# Reading a nanobody interface with an Arc family protein

The target, a Pseudomonas Arc family DNA-binding protein or one domain of it: MSDRHVLPPYSLRMTAELRQMLEDSAGKTKRSLNAEIIARLEESFRPRTLDEVESAKTQELGKELATLSIESFRLNQLMDDLLEKAKTPLNEEDTAELESLVVHVAEKIGKVERTKHQKLMALELLKR

The starting binder, a nanobody of 112 residues: EVQLVESGGGLVQAGGSLRLSCVASGIITDDDEMAWYRQPPGNERDWVATIIRRYLVYADSVKGRFTVSRDNAKNTLYLQMNSLEPEDTATYYCWDDDREIWGQGTLVTVSS

Modelled complex:
Amino acid sequence: MSDRHVLPPYSLRMTAELRQMLEDSAGKTKRSLNAEIIARLEESFRPRTLDEVESAKTQELGKELATLSIESFRLNQLMDDLLEKAKTPLNEEDTAELESLVVHVAEKIGKVERTKHQKLMALELLKR
Amino acid sequence: EVQLVESGGGLVQAGGSLRLSCVASGIITDDDEMAWYRQPPGNERDWVATIIRRYLVYADSVKGRFTVSRDNAKNTLYLQMNSLEPEDTATYYCWDDDREIWGQGTLVTVSS
């Protein structure tokens, strides 16, 4: 007479791609496929620690700062180009348009720099 | 809600050319500031070119080789890429600055 498992089995269907990924991962961690699946499911329900939450916030702020830095670079390049064009405007209409764009781009640069400052301050608070 | 969809990416040999398209699901006008960005594998997204009204601005690395243009009748932004180099390999993204939306990207691979 065979002993029953403590836990009843459950039939699970998955795509071939997911199955292969789990098998590859199980090979790397030197676990059975079942153990690999259970470990991943248990990890998905684990409450995050305070350190993990703060690390995720820090990573997100870093991504946002990188994006804002690229935007700042773009806007400064645009401003430089507009100012160069303003040295030799084609006509009075062109002059008015360039002046309007210079003001507009200057406002965008200011907004980006203020947002960068706010996020740098937030990052400094998380480092404490 | 406006969406941007890039296309035209693919594999090309160094020295070759490609034209990328970015189709907007809504109306775009000359007042919309639009741009192309690219993200090389494993690296940060870099700015490539901007169009605002009739003014075109390019990153130094692509100036003279790339041309941005817009066809408002088709709600489409274009990037013509000539004299491609392996360093131009990246996923190219369309950006609408005023709406703050990205496209999904189109992969360009330049082989030596």

The site is a helical surface where the target's hydrophobic F73, L75, L78, L82, L98 and L101 lie among charged groups, including R74, K85, K108, E71, D81 and E97. Numbering runs sequentially along each chain rather than by an antibody scheme, and replacements are always in the binder. Nothing here is measured in a lab: structures and outcomes alike are computed.

## 1. R53->K/R54->M/D97->E

In CDR2, R53 lies against target E97 and L101, while R54 forms salt bridges with target D94 and E97. D97, in CDR3, pairs with target R74 and K108 but sits near the like-charged E71. How does the mutant compare with the start?

Result: It ranks far worse, and the model cannot place it reliably. Two replacements keep their charge, but altered reach or the loss of R54's charge may upset the pairings.

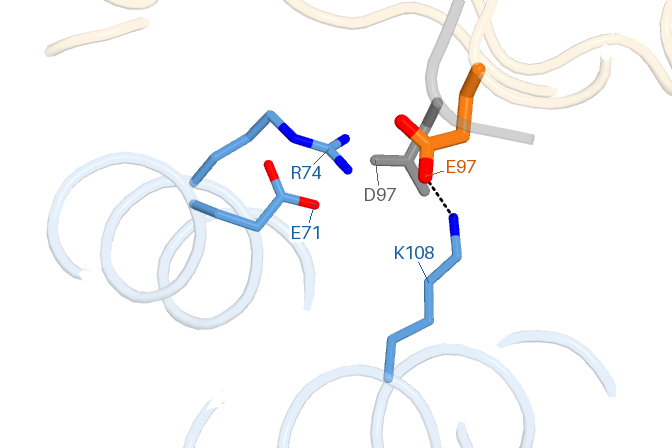
D97->E beside target E71, R74 and K108, with the old side chain gray, the new one orange and target residues blue. These views use one predicted model apiece and draw its polar contacts as dashes; the text counts only contacts that most of the models share.

## 2. E33->Q/T50->M/R53->Q

E33, in CDR1, forms salt bridges with target R74 and K108. In CDR2, T50 grazes target R74, and R53 rests on target E97 and L101. What follows from removing two charges and enlarging position 50?

Result: The mutant scores far below the running best, which is still the start. Its position on the target is uncertain, and no single replacement can be blamed.

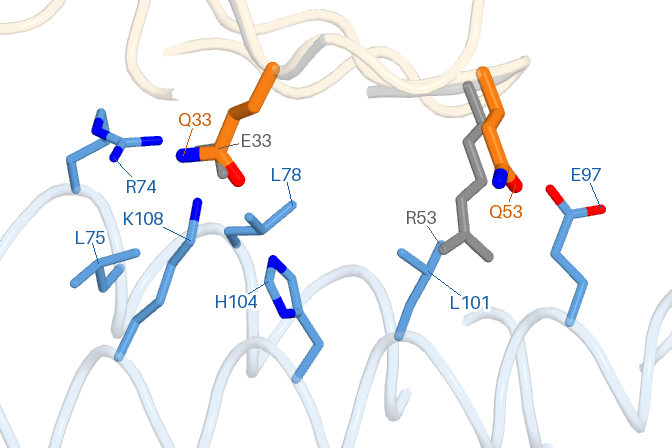
E33->Q and R53->Q, overlaid on the earlier pose, near target R74, E97, L101 and K108.

## 3. I52->S/V57->N/W95->R

CDR2's I52 leans on target L101, and V57 on target L78 and D81. W95, in CDR3, just reaches target R74. How do three more polar side chains fare?

Result: The mutant is expected to be a much weaker binder, with no dependable arrangement. Serine and asparagine probably cover leucines poorly, and the new arginine could repel target R74.

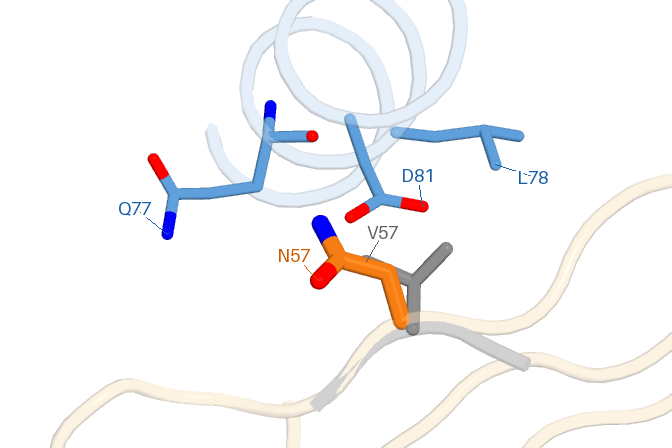
V57->N, overlaid on the earlier pose, with target Q77, L78 and D81.

## 4. I52->E/L56->F/D98->L

I52 contacts target L101, CDR2's L56 brushes target D81 and K85, and CDR3's D98 forms a salt bridge with target K108. What happens when the acid and the hydrophobic bulk are redistributed?

Result: The mutant ranks far worse and has no clear docking position. A carboxylate against a leucine is one plausible cost, though the replacements cannot be separated.

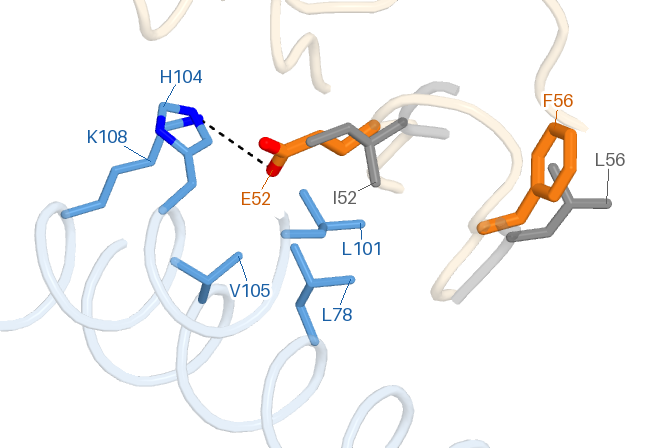
I52->E and L56->F with target L78, L101, H104, V105 and K108.

## 5. R53->T

R53 stretches across target E97 and L101. What does threonine alone do here?

Result: It scores below the running best, and the new contacts cannot be read with confidence. A short, branched side chain may cover too little of this patch.

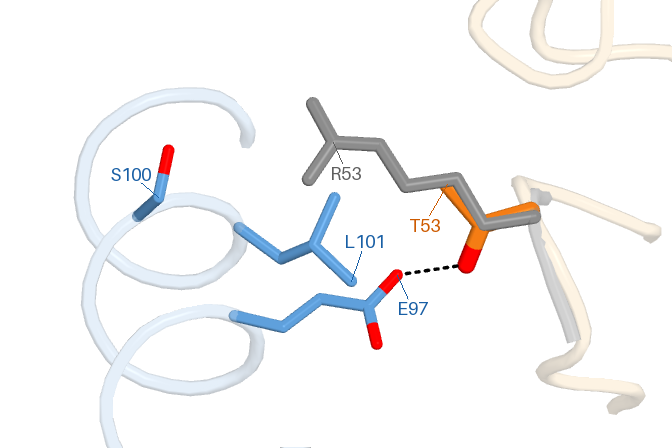
R53->T near target E97, S100 and L101.

## 6. E33->D

E33 pairs with target R74 and K108. Aspartate has the same charge and one less methylene. How does it compare?

Result: The mutant ranks far worse, without a reliable placement. Negative charge is evidently not sufficient here. The shorter acid may reach its partners poorly while still being costly to bury.

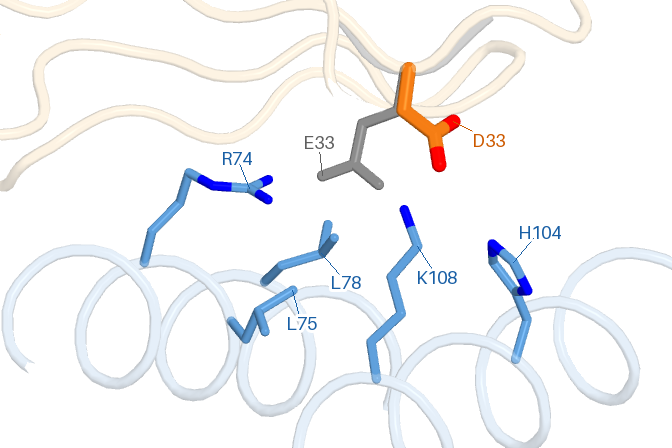
E33->D, overlaid on the earlier pose, among target R74, L75, L78, H104 and K108.

## 7. E33->I/R54->Y/D97->W

E33 and D97 both pair with target R74 and K108, and R54 with target D94 and E97. How does the binder fare with all three neutral?

Result: Predicted binding is much weaker, and the model settles on no arrangement. Losing so many salt bridges together may be too costly, or tryptophan may crowd the site.

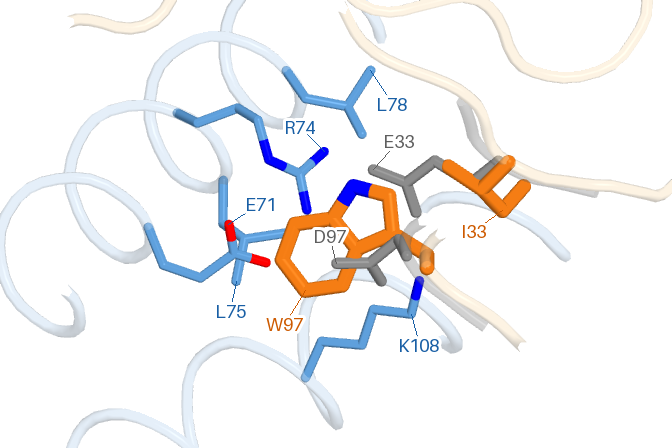
D97->W and E33->I, overlaid on the earlier pose, with target E71, R74, L75 and K108.

## 8. R54->K/D97->A/D98->L

R54 pairs with target D94 and E97. D97 and D98 both engage target K108, and D97 also reaches target R74. Where does this mutant rank?

Result: It scores far below the running best and cannot be placed with confidence. Lysine keeps the charge at 54, so the two lost CDR3 acids are the likelier cause, though neither is isolated.

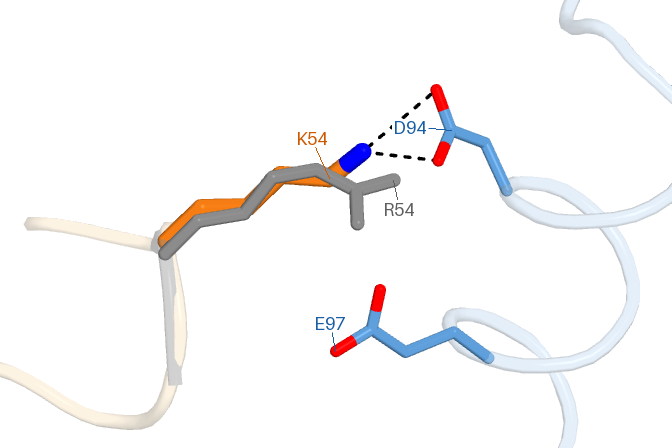
R54->K with target D94 and E97.

## 9. D32->N/L56->A/E100->K

Neither D32 in CDR1 nor E100 in CDR3 has a steady target contact, and L56 only skims target D81 and K85. What do these peripheral replacements do?

Result: The mutant ranks worse. Binder K100 gains a salt bridge with target E71, while N32 and A56 make no lasting contact. The binder's framework Y37 loses its hydrogen bond to that same E71, and R54 no longer nestles against target D94. The new pair may come at the expense of existing contacts.

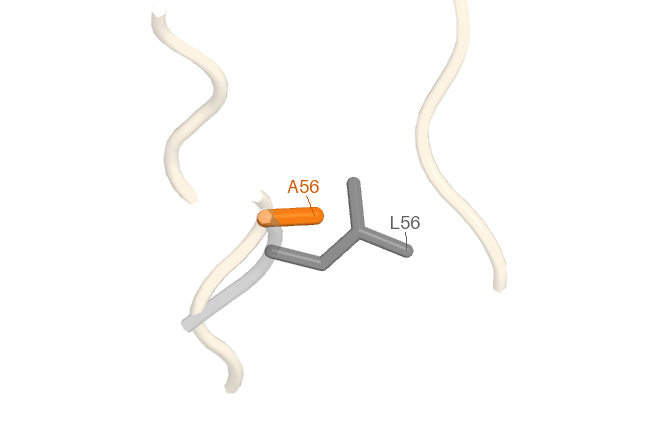
L56->A, with no target residue close enough to draw.

## 10. D31->S

D31, in CDR1, has no consistent partner on the target. Does serine make a difference?

Result: The mutant ranks about level, so the start remains the running best. S31 also lacks a steady contact. Binder I52 gains contact with target L78, while R54 loses its packing against target D94, and D98 its salt bridge with target K108. These shifts may offset one another.

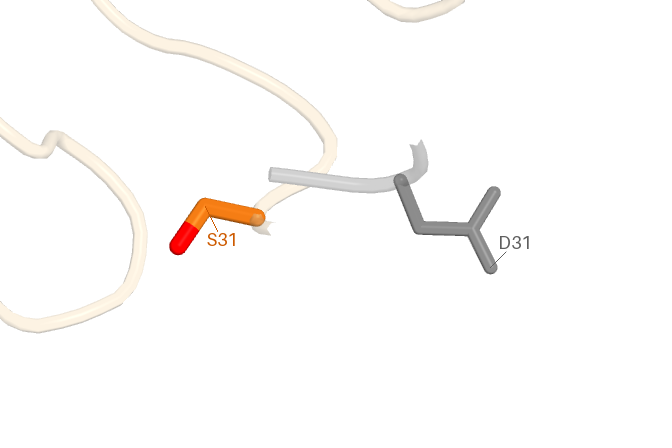
D31->S, with the old binder overlaid on the new pose and no target residue close enough to draw.

## 11. R53->I/R54->S/D97->E

R53 covers target E97 and L101, R54 pairs with target D94 and E97, and D97 with target R74 and K108. What comes of neutralizing both arginines and lengthening the acid?

Result: The mutant is expected to be a far weaker binder, and its placement is unresolved. CDR2 may lose its complement to the target's acids, although D97->E could also contribute.

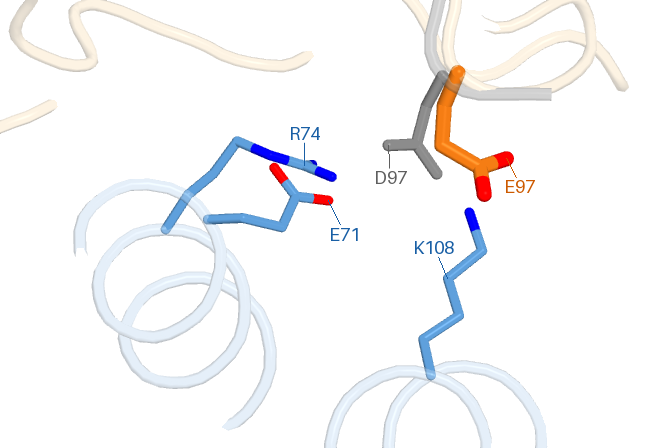
D97->E, overlaid on the earlier pose, with target E71, R74 and K108.

## 12. I52->L/D97->G/D98->G

I52 sits against target L101, while D97 and D98 supply CDR3's salt bridges to target R74 and K108. How does an isomer swap fare alongside two glycines?

Result: It ranks far worse, with no trustworthy geometry. The glycines remove both charges and probably loosen the loop. The effect of leucine itself is unknown.

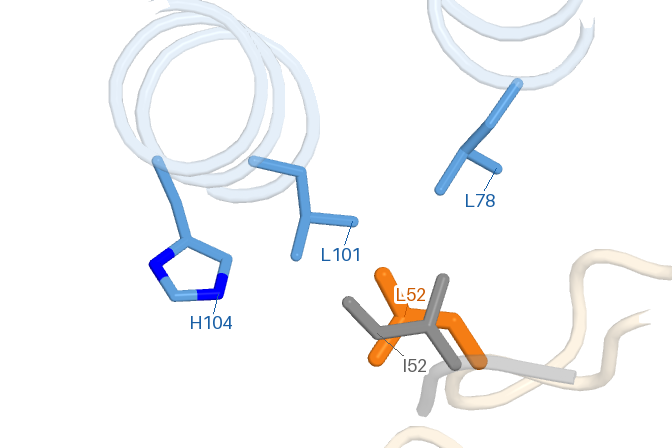
I52->L near target L78, L101 and H104.

## 13. Y55->M/L56->K/D97->T

Y55, in CDR2, contacts target L82, K85, E97, L98 and L101 and hydrogen-bonds to target D94. L56 grazes target D81 and K85, and D97 pairs with target R74 and K108. What is the combined effect?

Result: The mutant scores far below the running best and has no convincing fit. Losing the ring or the acid could each account for this.

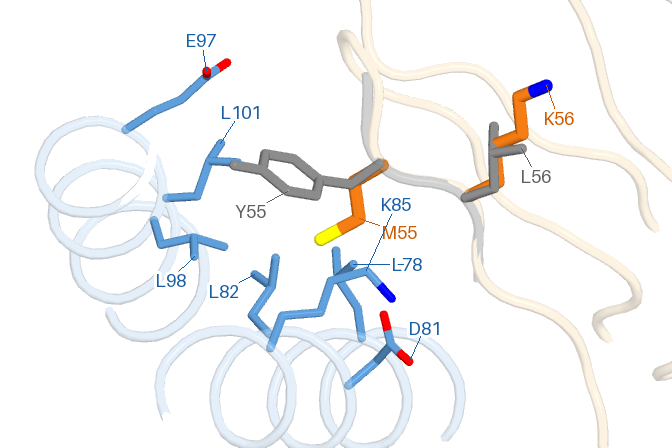
Y55->M and L56->K, overlaid on the earlier pose, with target D81, L82, K85, L98 and L101.

## 14. E33->W/T50->Q/R53->V

E33 pairs with target R74 and K108, T50 lightly touches target R74, and R53 lies along target E97 and L101. How do these neutral side chains compare?

Result: They rank far worse, leaving the binder's position uncertain. Tryptophan may be too large, and valine resembles the threonine that lowered the ranking at 53.

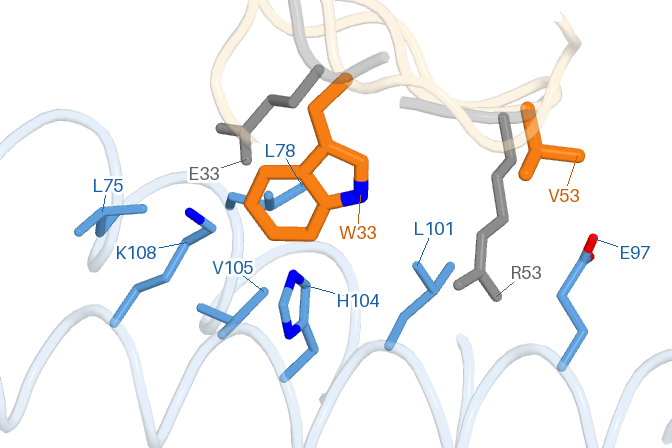
E33->W and R53->V with target L75, L78, E97, L101, H104 and K108.

## 15. Y55->G

Y55 sits among target L82, K85, E97, L98 and L101, with a hydrogen bond to target D94. What happens without its side chain?

Result: Predicted binding is far weaker, and no reliable complex emerges. The ring probably anchors CDR2 among the leucines, though glycine could also make the loop more flexible.

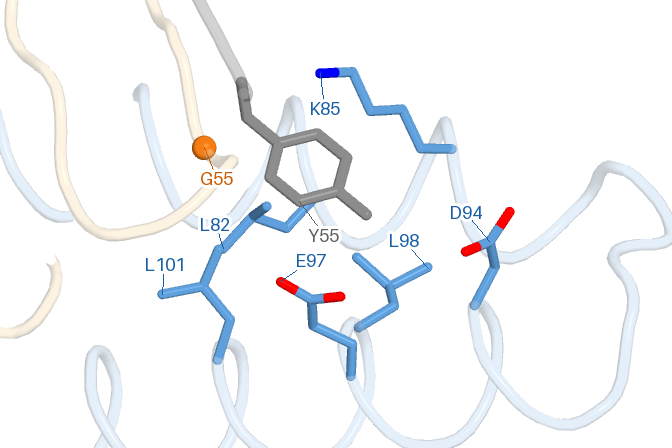
Y55->G amid target L82, K85, D94, E97, L98 and L101.

## 16. E33->L/R53->H/R54->K

E33 pairs with target R74 and K108, R53 rests on target E97 and L101, and R54 pairs with target D94 and E97. Where does this combination rank?

Result: It ranks better and becomes the running best, carrying all three replacements forward. L33 lightly touches target L75, L78, H104 and K108. H53 keeps the old packing and adds a hydrogen bond to target E97, while K54 retains the salt bridge with target D94.

Elsewhere, I52 gains target L78, Y55's hydrogen bond moves from target D94 to E97, and D97 makes a backbone hydrogen bond with target K108. Y37 loses its contact with target I70 and its hydrogen bond to target E71.

The E33 salt bridges are therefore dispensable in this combination. Leucine may suit the partly hydrophobic surroundings, and histidine offers both a flat surface and a polar partner, but no replacement earns the credit alone.

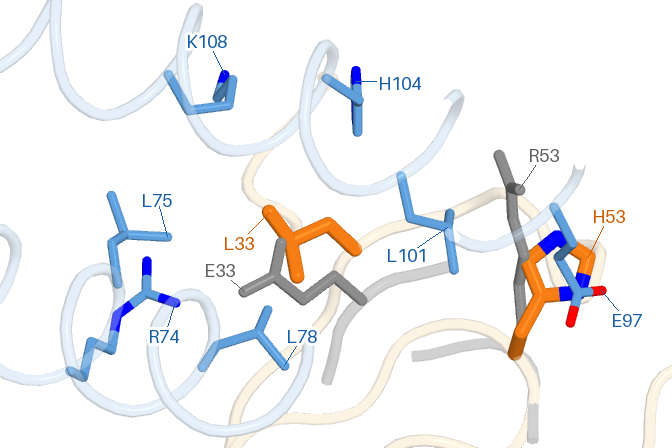
R53->H and E33->L with target R74, L75, L78, E97, L101, H104 and K108.

## 17. I52->L/V57->S/D97->Y

In the running best, I52 contacts target L78 and L101, and V57 target L78 and D81. D97 has a salt bridge with target R74 and a backbone hydrogen bond with target K108. How does this mutant fare?

Result: It scores far below the running best, with no secure placement. With E33 already gone, losing another acid near target R74 may be costly, and serine probably covers target L78 less well.

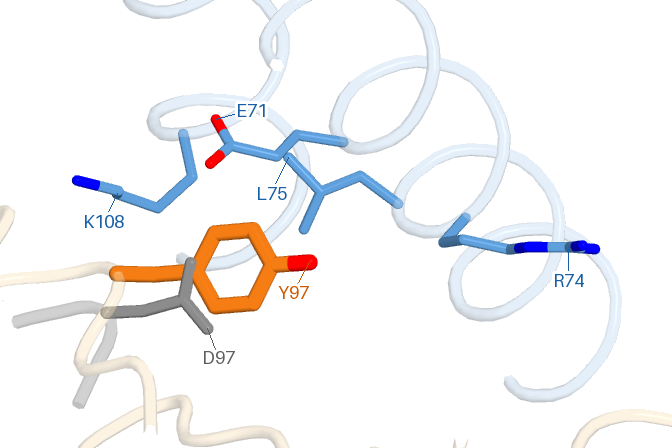
D97->Y with target E71, R74, L75 and K108.

## 18. D98->T

D98 now hydrogen-bonds to target H104. Threonine can also form hydrogen bonds, so how does it compare?

Result: The mutant ranks far worse, and its contacts cannot be assigned. A hydroxyl may be a poor substitute for a carboxylate near target H104 and K108, or the branched side chain may reshape CDR3.

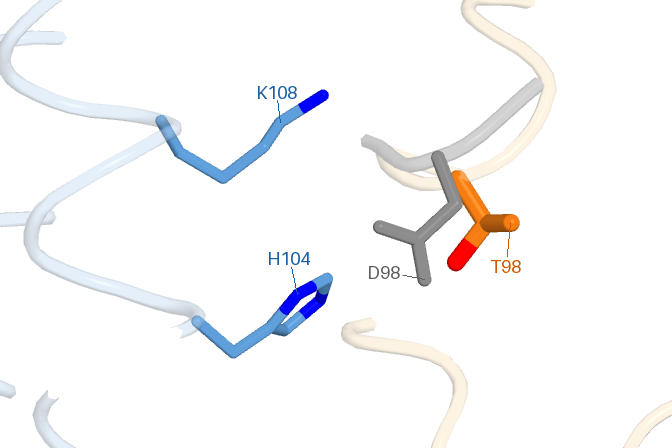
D98->T, overlaid on the earlier pose, with target H104 and K108.

## 19. L56->A

L56 now makes only a glancing contact with target D81. What does trimming it do?

Result: The mutant is expected to be a stronger binder and becomes the running best. A56 still just reaches target D81. L33 settles against target L75 and K108, and D31 gains a backbone hydrogen bond with target H104. Framework W47 loses contact with target Q77, and K54 its salt bridge with target D94.

The local contact does not explain the gain, but a smaller side chain may let the binder reseat. Mutant 9 included this replacement and ranked worse, though with two other replacements and a different parent.

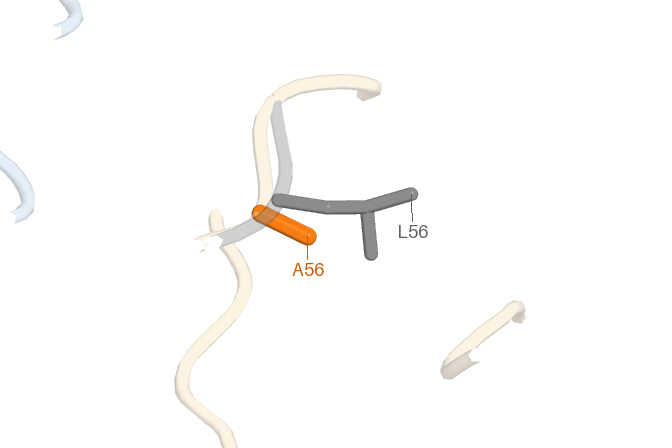
L56->A, shown without target residues because none is close enough to draw.

## The best design

The overall best is mutant 19, which carries E33->L/R53->H/R54->K/L56->A: EVQLVESGGGLVQAGGSLRLSCVASGIITDDDLMAWYRQPPGNERDWVATIIHKYAVYADSVKGRFTVSRDNAKNTLYLQMNSLEPEDTATYYCWDDDREIWGQGTLVTVSS

It ranks far better than the start, and its predicted interface is moderately confident.

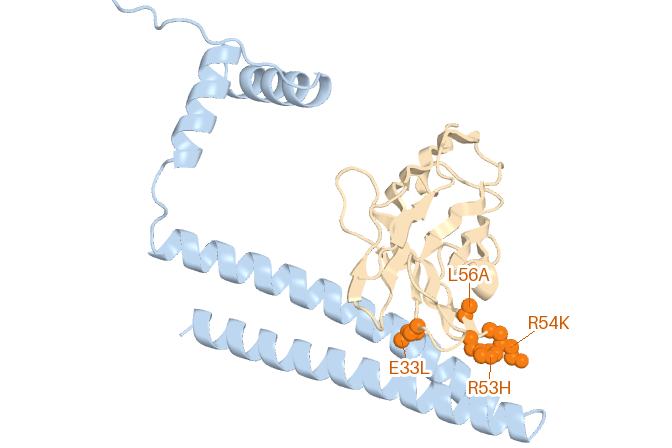
The whole final complex, with the target pale blue, the binder pale orange and side chains that differ from the start as orange spheres.

## What this target wants

The predictions favor hydrophobic cover for the target's leucines. The binder's aromatic Y55 sits among target L82, L98 and L101, I52 covers target L78 and L101, and V57 also meets target L78. Framework Y37 and W47 lie against target R74, and W47 also reaches target F73.

Near the target's basic residues, they favor keeping the CDR3 acids. Binder D97 pairs with target R74, D98 hydrogen-bonds to target H104, and E100 pairs with target K108 and K111. Every mutant that replaces D97 ranks far worse, although none changes it alone.

The best design also has a leucine at 33 against target L75 and K108, and a histidine at 53 that meets target E97 and L101. These arrive together with K54, which ends without a steady contact. In that setting, a small residue is favored at 56.

The clearest things to avoid, each tested singly, are glycine at 55, aspartate at 33, threonine at 98 and, less severely, threonine at 53. Polar residues at 52 and 57 also look unfavorable, though only in combinations. Neither a conserved charge nor a new salt bridge guarantees a better prediction.